# Shaping a nanobody against a DUF6429 protein

A tyrosine sits in a loop of the target, just after a valine and a proline, offering a broad ring at a site that also holds a second tyrosine and several glutamates. The target is a DUF6429 domain-containing protein from unclassified Parabacteroides, and the sequence shown may be one domain of it.

Target sequence: MKTIDEVKRDLTLILLYLNSWEEQAHVPYRRSWKGYDFDDIDKLIEQEFISGKHTSKSISFYEEGIAKAKELAKEYGIEV

Starting nanobody (VHH): EVQLVESGGGLVQAGGSLRLSCVASGIKSRLLFMAWYRQPPGNERDWVATIGTRSPYYADSVKGRFTVSRDNAKNTLYLQMNSLEPEDTATYYCWDLRYEIWGQGTLVTVSS

Folding the sequences together gives this model.
Amino acid sequence: MKTIDEVKRDLTLILLYLNSWEEQAHVPYRRSWKGYDFDDIDKLIEQEFISGKHTSKSISFYEEGIAKAKELAKEYGIEV
Amino acid sequence: EVQLVESGGGLVQAGGSLRLSCVASGIKSRLLFMAWYRQPPGNERDWVATIGTRSPYYADSVKGRFTVSRDNAKNTLYLQMNSLEPEDTATYYCWDLRYEIWGQGTLVTVSS
Repeated sequence: MKTIDEVKRDLTLILLYLNSWEEQAHVPYRRSWKGYDFDDIDKLIEQEFISGKHTSKSISFYEEGIAKAKELAKEYGIEV
Repeated sequence: EVQLVESGGGLVQAGGSLRLSCVASGIKSRLLFMAWYRQPPGNERDWVATIGTRSPYYADSVKGRFTVSRDNAKNTLYLQMNSLEPEDTATYYCWDLRYEIWGQGTLVTVSS
């Protein structure tokens, strides 16, 4: 069903979310450090789940990316 | 470079309405999270409202009276302020959460 590459990208988005922090306490604006495969990060940026410059050490979540990460976490049996 | 320019402030009677605008320039991707803050004279900046790609968020003091919205085609953020009170008197600032930049501010004065 899913390819290994698709699974790796799913897990990357999940890990970005699990390691994310709220930038401002009253707003669900989350950021997370990079440190994952560049091709997976670039694809997630292309899909507009996250935003980030190539020179930045961190990414910012779009709301759609947070929603997708939670959906995928549930699909993989991870409580979030 | 990314720049934010606010407009629409002015003097208004209590109970009145104003609509503020914030035009963003130099942005190549879609807007992420953008916010309105306000700074009453002699006080700290207080959060007013934030809008993401889907949902708005409001401070309790403005819920039901203020509406934040955006027009992505114009890269413009709006704040519709209704039922204004003298306590709403402040300089209102636009803030881009991703780029961490402020606009110059626009003054709103609500007279009793």

All structures and changes in binding here are computed by a model, not measured. Residues are numbered sequentially along each chain rather than by an antibody scheme.

At the start, the binder's CDR1 loop lies against target Tyr29 and Tyr62, and CDR2 hydrogen-bonds to the target's helical Glu63 and Glu64. CDR3 also meets target Tyr29, while the framework reaches target Gln24, His26 and Val27. Each candidate makes one replacement in the parent, the best binder so far.

## Leu97→Pro

What does proline do at this CDR3 position?

Prediction: Leu97→Pro comes out about level with the parent. The leucine rests against target Gln24 and Tyr29. Proline cannot be placed reliably, so contacts do not explain why it is tolerated. Leucine stays.

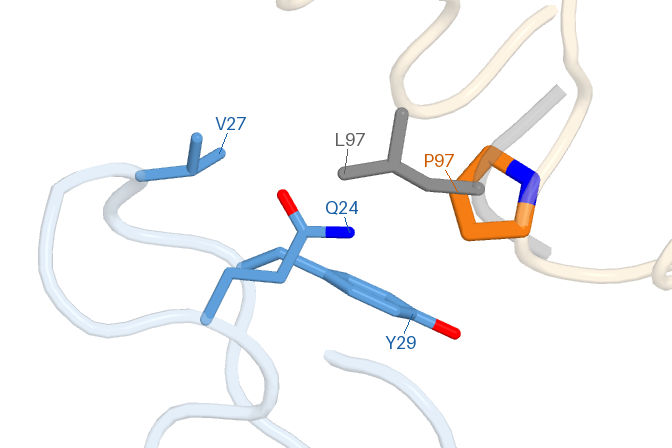
Leu97→Pro with the old side chain in gray, the new one in orange, and target Gln24, Val27 and Tyr29 in blue. Only one of the repeated predictions is pictured each time, with dashes for its possible hydrogen bonds; the discussion ignores those that don't recur across predictions.

## Thr53→Lys

How does a positive charge fare in CDR2?

Prediction: Thr53→Lys makes little difference and is not kept. Threonine hydrogen-bonds to target Glu63 and Glu64, with its backbone also bonding to Glu63. Attraction to these acids might compensate for losing the hydroxyl, but the lysine's placement is uncertain.

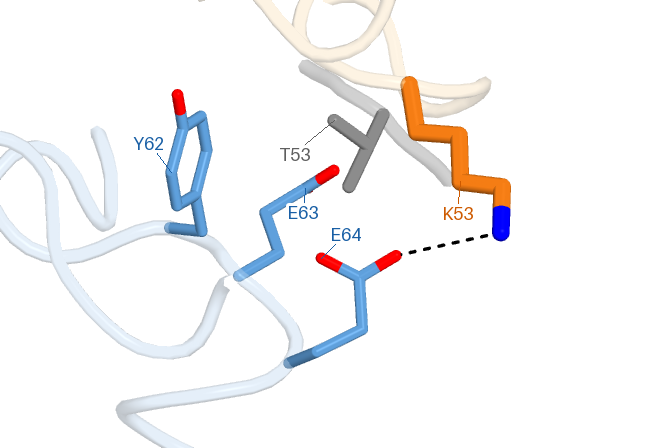
Thr53→Lys with target Tyr62, Glu63 and Glu64.

## Phe33→Pro

What happens when proline replaces an aromatic ring in CDR1?

Prediction: Phe33→Pro comes out behind. Phenylalanine spans target Val27, Pro28, Tyr29 and Glu63. The proline has no dependable modelled position, though it probably covers less of this surface.

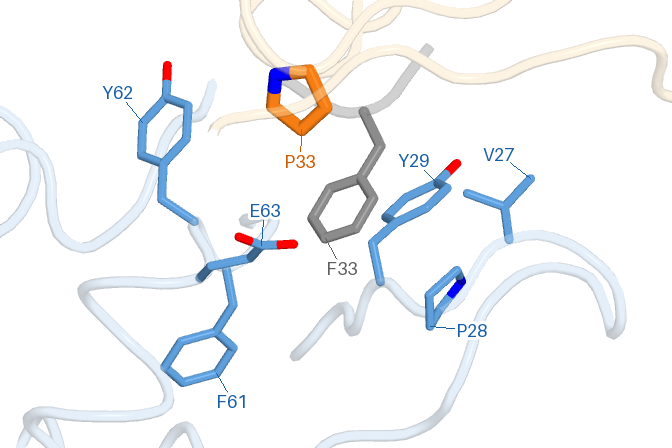
Phe33→Pro with target Val27, Pro28, Tyr29, Phe61, Tyr62 and Glu63.

## Thr53→Ile

What if position 53 keeps its branched shape but turns nonpolar?

Prediction: Thr53→Ile falls behind the parent. Its geometry is unresolved, but isoleucine has no hydroxyl to offer target Glu63 and Glu64. Plain hydrocarbon is likely a poor neighbor for their charges.

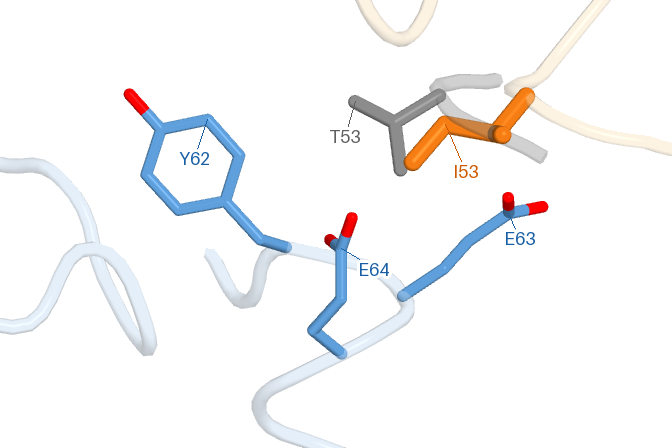
Thr53→Ile with target Tyr62, Glu63 and Glu64.

## Gly52→Lys

What does a long, charged side chain do one position earlier?

Prediction: Gly52→Lys roughly ties with the parent, which is retained. Glycine only grazes target Glu63. Lysine could in principle pair with that acid, but its position is too uncertain to establish a salt bridge.

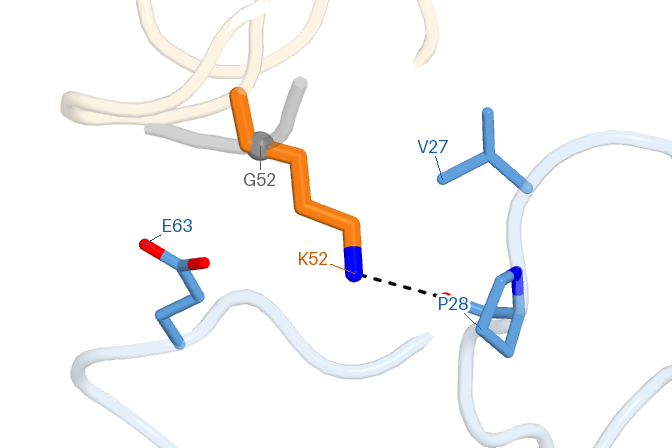
Gly52→Lys with target Val27, Pro28 and Glu63.

## Arg30→Lys

Does the kind of positive group matter in CDR1?

Prediction: Arg30→Lys leaves the standing about the same. Arginine forms salt bridges with target Glu48 and Glu64, bonds to the Glu48 backbone, and lies against Glu48 and Tyr62. Lysine preserves the packing and the Glu48 bridge, suggesting that the other links are dispensable. Arginine stays.

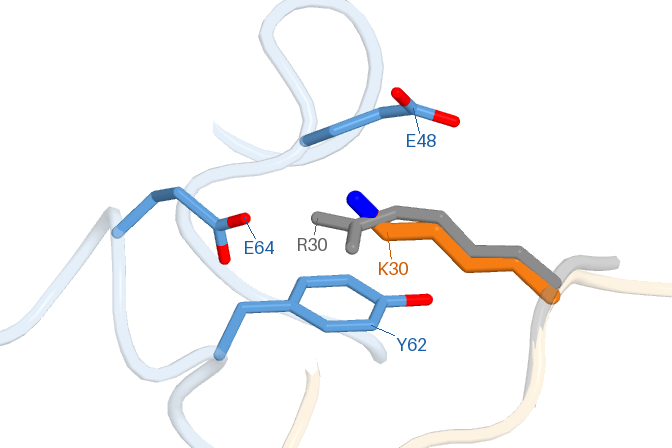
Arg30→Lys with target Glu48, Tyr62 and Glu64.

## Ser55→Lys

How does lysine fare at the fringe of the CDR2 contact?

Prediction: Ser55→Lys finishes about even and is set aside. Both residues merely brush target Glu63. An opposite charge nearby does not necessarily produce a salt bridge.

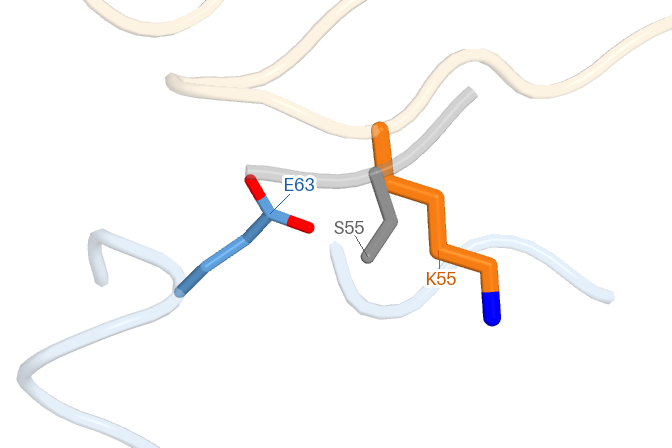
Ser55→Lys with target Glu63.

## Leu97→Ile

What follows from moving a branch in this CDR3 side chain?

Prediction: Leu97→Ile is neither ahead nor behind, so leucine remains. Isoleucine still meets target Gln24 and Tyr29 and adds Glu23. However, binder Trp47 leaves target Val27, and binder Glu100 loses its salt bridge to target Arg31. Gain and losses may cancel.

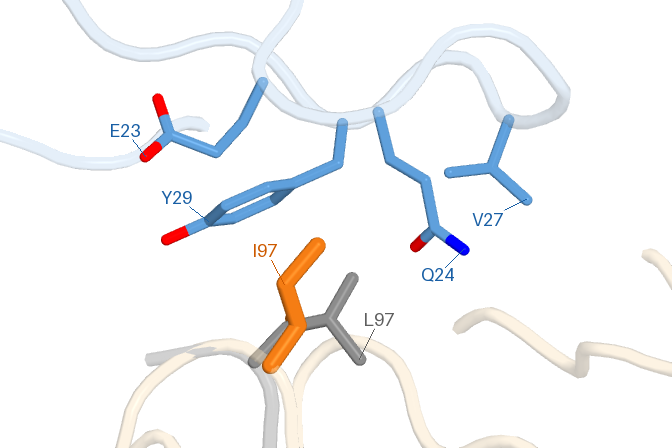
Leu97→Ile with target Glu23, Gln24, Val27 and Tyr29.

## Ser29→Tyr

What does a large ring do at binder position 29?

Prediction: Ser29→Tyr puts the candidate behind. This CDR1 serine scarcely reaches target Tyr62. The new ring cannot be located with confidence, so crowding of the loop is only a possible cause.

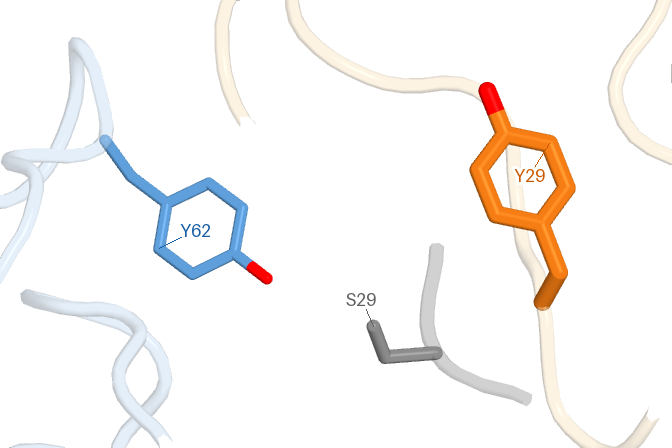
Ser29→Tyr laid onto the parent's pose, with target Tyr62.

## Thr53→Phe

How does an aromatic side chain fare at position 53?

Prediction: Thr53→Phe comes out behind. No reliable arrangement emerges, but the ring cannot reproduce threonine's side-chain hydrogen bonds to target Glu63 and Glu64. With isoleucine also behind and lysine level, this position appears to prefer polarity.

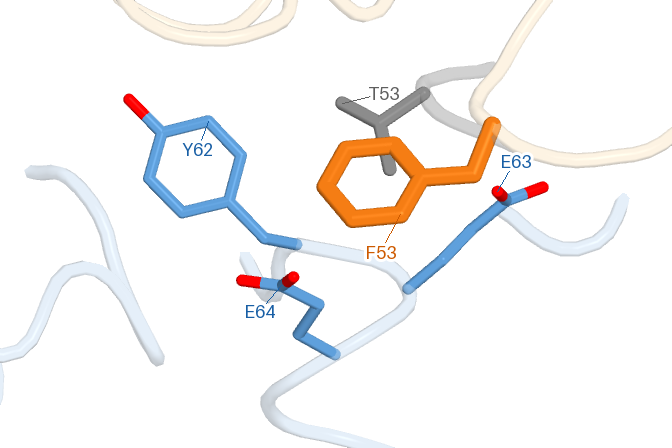
Thr53→Phe with target Tyr62, Glu63 and Glu64.

## Ser29→Gly

What if binder position 29 has no side chain?

Prediction: Ser29→Gly comes out ahead and becomes the parent. Serine's faint touch on target Tyr62 goes, glycine makes no lasting contact, and the binder shifts its pose.

Binder Leu32 now meets target Glu48, binder Phe33 reaches target Tyr62, and binder Arg54 forms a salt bridge with target Glu64. In exchange, binder Arg30 releases target Tyr62 and Glu64, and Phe33 leaves target Val27. Glycine allows backbone angles that other residues resist, which may let its neighbors settle more favorably.

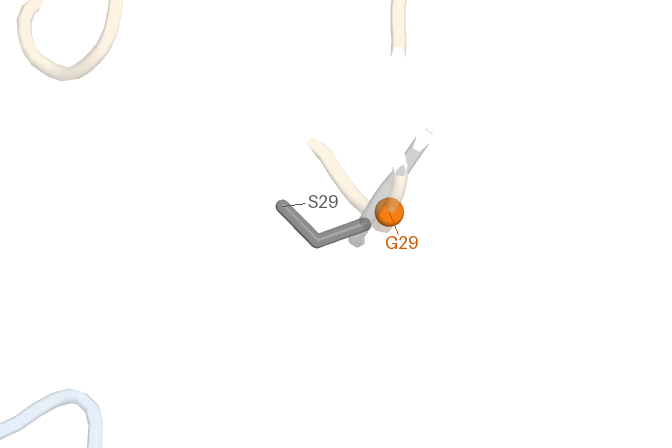
Ser29→Gly with the old binder laid onto the new pose and no target residue close enough to draw.

## Phe33→Gly

How does glycine fare further along CDR1?

Prediction: Phe33→Gly lands behind the new parent. The ring presses against target Tyr29 and Tyr62, which glycine hardly reaches. Binder Trp95 also loses its packing on target Tyr29, as does binder Arg54 on target Glu63. New contacts from binder Thr50 and Ile51 to target Tyr29, and binder Ser55 to target Glu63, apparently cannot replace the ring.

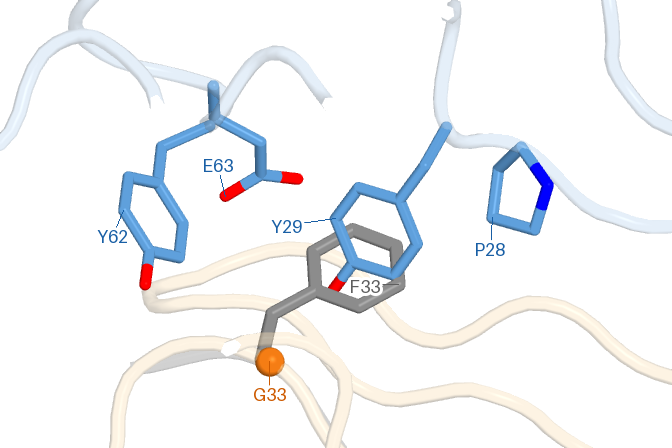
Phe33→Gly with target Pro28, Tyr29, Tyr62 and Glu63.

## Ser55→Tyr

What does aromatic bulk do at position 55?

Prediction: With Ser55→Tyr, the candidate drops behind. Like serine, tyrosine only skims target Glu63. Binder Tyr57 gains a hydrogen bond to that glutamate, while binder Arg98 loses one to target Tyr62. This exchange does not clearly explain the result.

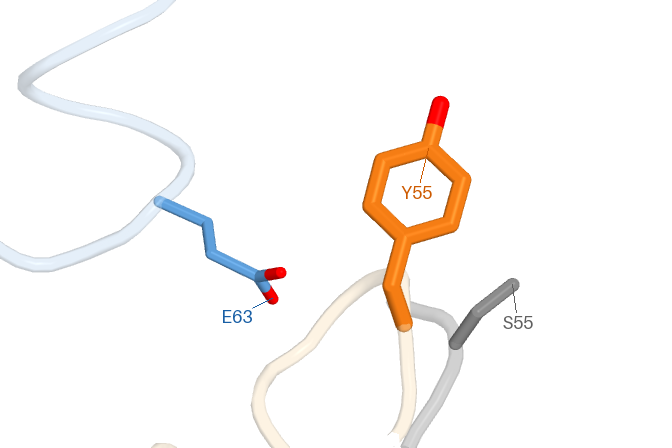
Ser55→Tyr with target Glu63.

## Leu32→Val

Does side-chain length matter at this CDR1 position?

Prediction: Leu32→Val comes out behind. Leucine lies against target Glu48 and Tyr62, whereas valine reaches only Tyr62. The salt bridge from binder Arg54 to target Glu64 also disappears, although binder Trp47 picks up target His26. Leucine's extra reach seems useful in this pose.

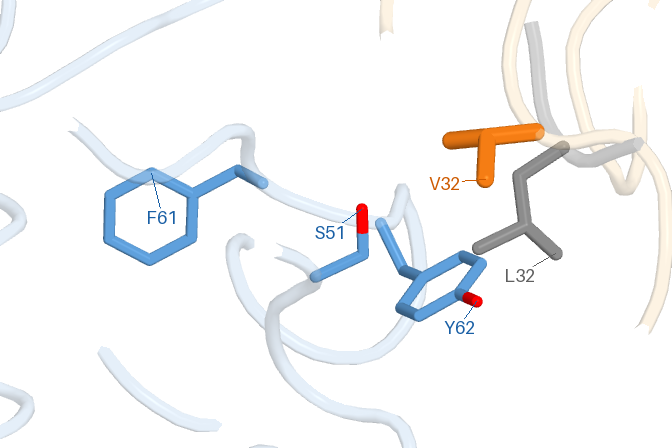
Leu32→Val with the old binder laid onto the new pose, showing target Ser51, Phe61 and Tyr62.

## Trp95→Met

What happens when a flexible chain replaces a flat ring system in CDR3?

Prediction: Trp95→Met trails the parent. Tryptophan leans on target Tyr29. Methionine's placement is unclear, but its narrow chain may be a poorer partner for an aromatic ring.

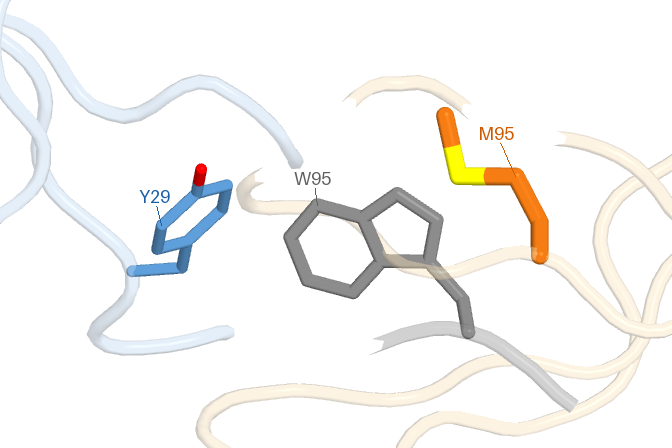
Trp95→Met with target Tyr29.

## Tyr99→Phe

Does the hydroxyl of this CDR3 tyrosine matter?

Prediction: Tyr99→Phe ends up behind. Tyrosine bonds to target Lys53 through its backbone, which phenylalanine shares. With no trustworthy pose for the replacement, the contacts leave this loss unexplained.

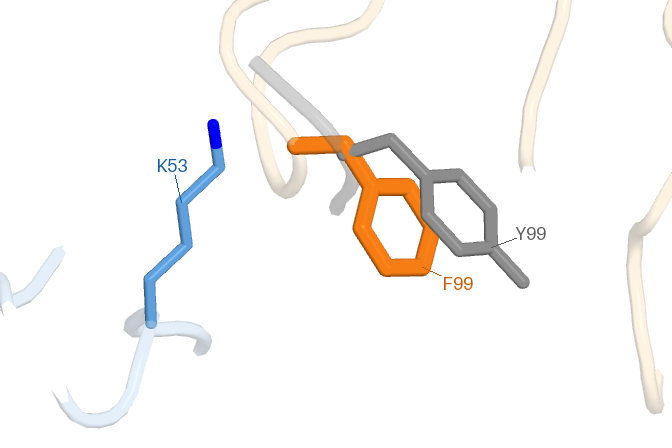
Tyr99→Phe laid onto the parent's pose, with target Lys53.

## Ser55→Gly

What if position 55 loses its side chain?

Prediction: Ser55→Gly comes out far ahead and joins Gly29 in the parent. Glycine, like serine, has only marginal contact with target Glu63. Around it, binder Phe33 gains packing on that glutamate, binder Tyr57 hydrogen-bonds to it, and binder Arg54 settles against target Glu64. Binder Arg98 gives up its salt bridge to target Glu48 and its hydrogen bond to target Tyr62.

The Tyr57 bond also appears with Ser55→Tyr, so it cannot explain the gain alone. Backbone freedom, which neither lysine nor tyrosine supplies, may help CDR2 fit the target helix.

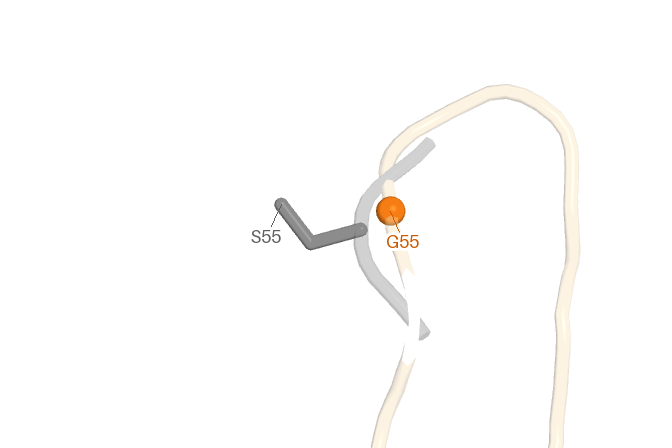
Ser55→Gly, with no target residue near enough to draw.

## Thr50→Arg

How does arginine fare at the start of CDR2?

Prediction: Thr50→Arg falls behind. Threonine just grazes target Val27, while arginine rests on target Pro28, bonds to its backbone and forms a salt bridge with target Glu63. Binder Trp47 also gains target His26.

Yet binder Tyr57 loses its packing on Pro28 and its bond to Glu63, and binder Arg54 no longer lies against target Glu64. Arginine seems to compete for partners that are already well served.

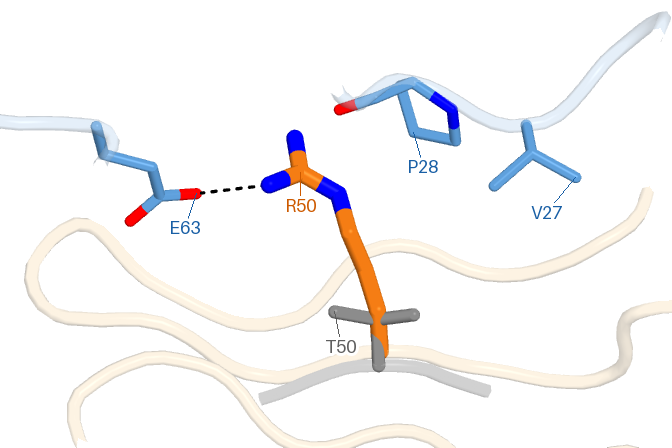
Thr50→Arg with target Val27, Pro28 and Glu63.

## Leu97→Ala

What happens when position 97 is trimmed to a methyl group?

Prediction: Leu97→Ala comes out far behind. In this parent, leucine spans target Tyr29, Ser60 and Tyr62, and alanine retains only Tyr29. Binder Leu32 moves from target Glu48 to Ser60, while binder Arg30 takes over target Tyr62 and the Glu64 salt bridge from binder Phe33 and Arg54.

Lost bulk probably leaves a gap around which the interface rearranges. Proline and isoleucine may be tolerated because they are larger, or because they are tested in the earlier pose.

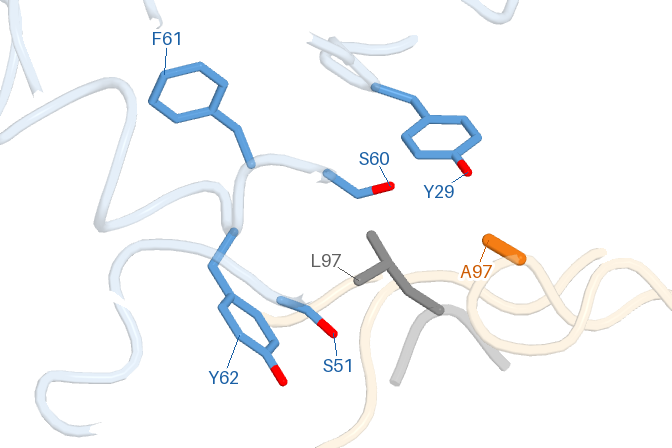
Leu97→Ala with target Tyr29, Ser51, Ser60, Phe61 and Tyr62.

## Ser29→Gly and Ser55→Gly together

The best design carries just these two replacements. It comes out far ahead of the starting nanobody in the prediction, and its interface is modelled with confidence.

Final sequence: EVQLVESGGGLVQAGGSLRLSCVASGIKGRLLFMAWYRQPPGNERDWVATIGTRGPYYADSVKGRFTVSRDNAKNTLYLQMNSLEPEDTATYYCWDLRYEIWGQGTLVTVSS

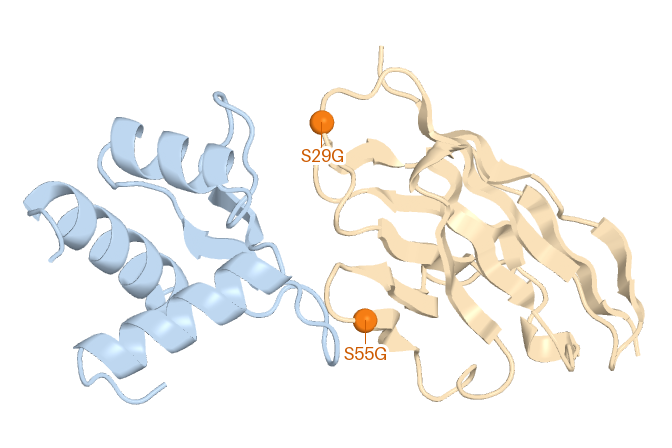
The final complex, with the target in pale blue, the binder in pale orange, and Ser29→Gly and Ser55→Gly marked by orange spheres.

## What this target wants from a binder

Over target Tyr29 and Tyr62, the predictions favor substantial nonpolar side chains: aromatic rings at binder positions 33 and 95, and leucines at 32 and 97. Shrinking any of them is disfavored in the shifted pose.

At target Glu63 and Glu64, they favor polar partners, supplied by binder Thr53, Arg54 and Tyr57. The modelled interface also has salt bridges from binder Arg30 to target Glu48 and from binder Glu100 to target Arg31. The binder's framework Tyr37 and Trp47 meet target Gln24, and binder Tyr99 is preferred to phenylalanine for reasons that remain unclear.

At binder positions 29 and 55, which hardly contact the target, the predictions favor glycine, probably because it lets neighboring residues fit. They argue against tyrosine at those positions, nonpolar side chains at 53, and an arginine at 50 that makes its contacts at a neighbor's expense.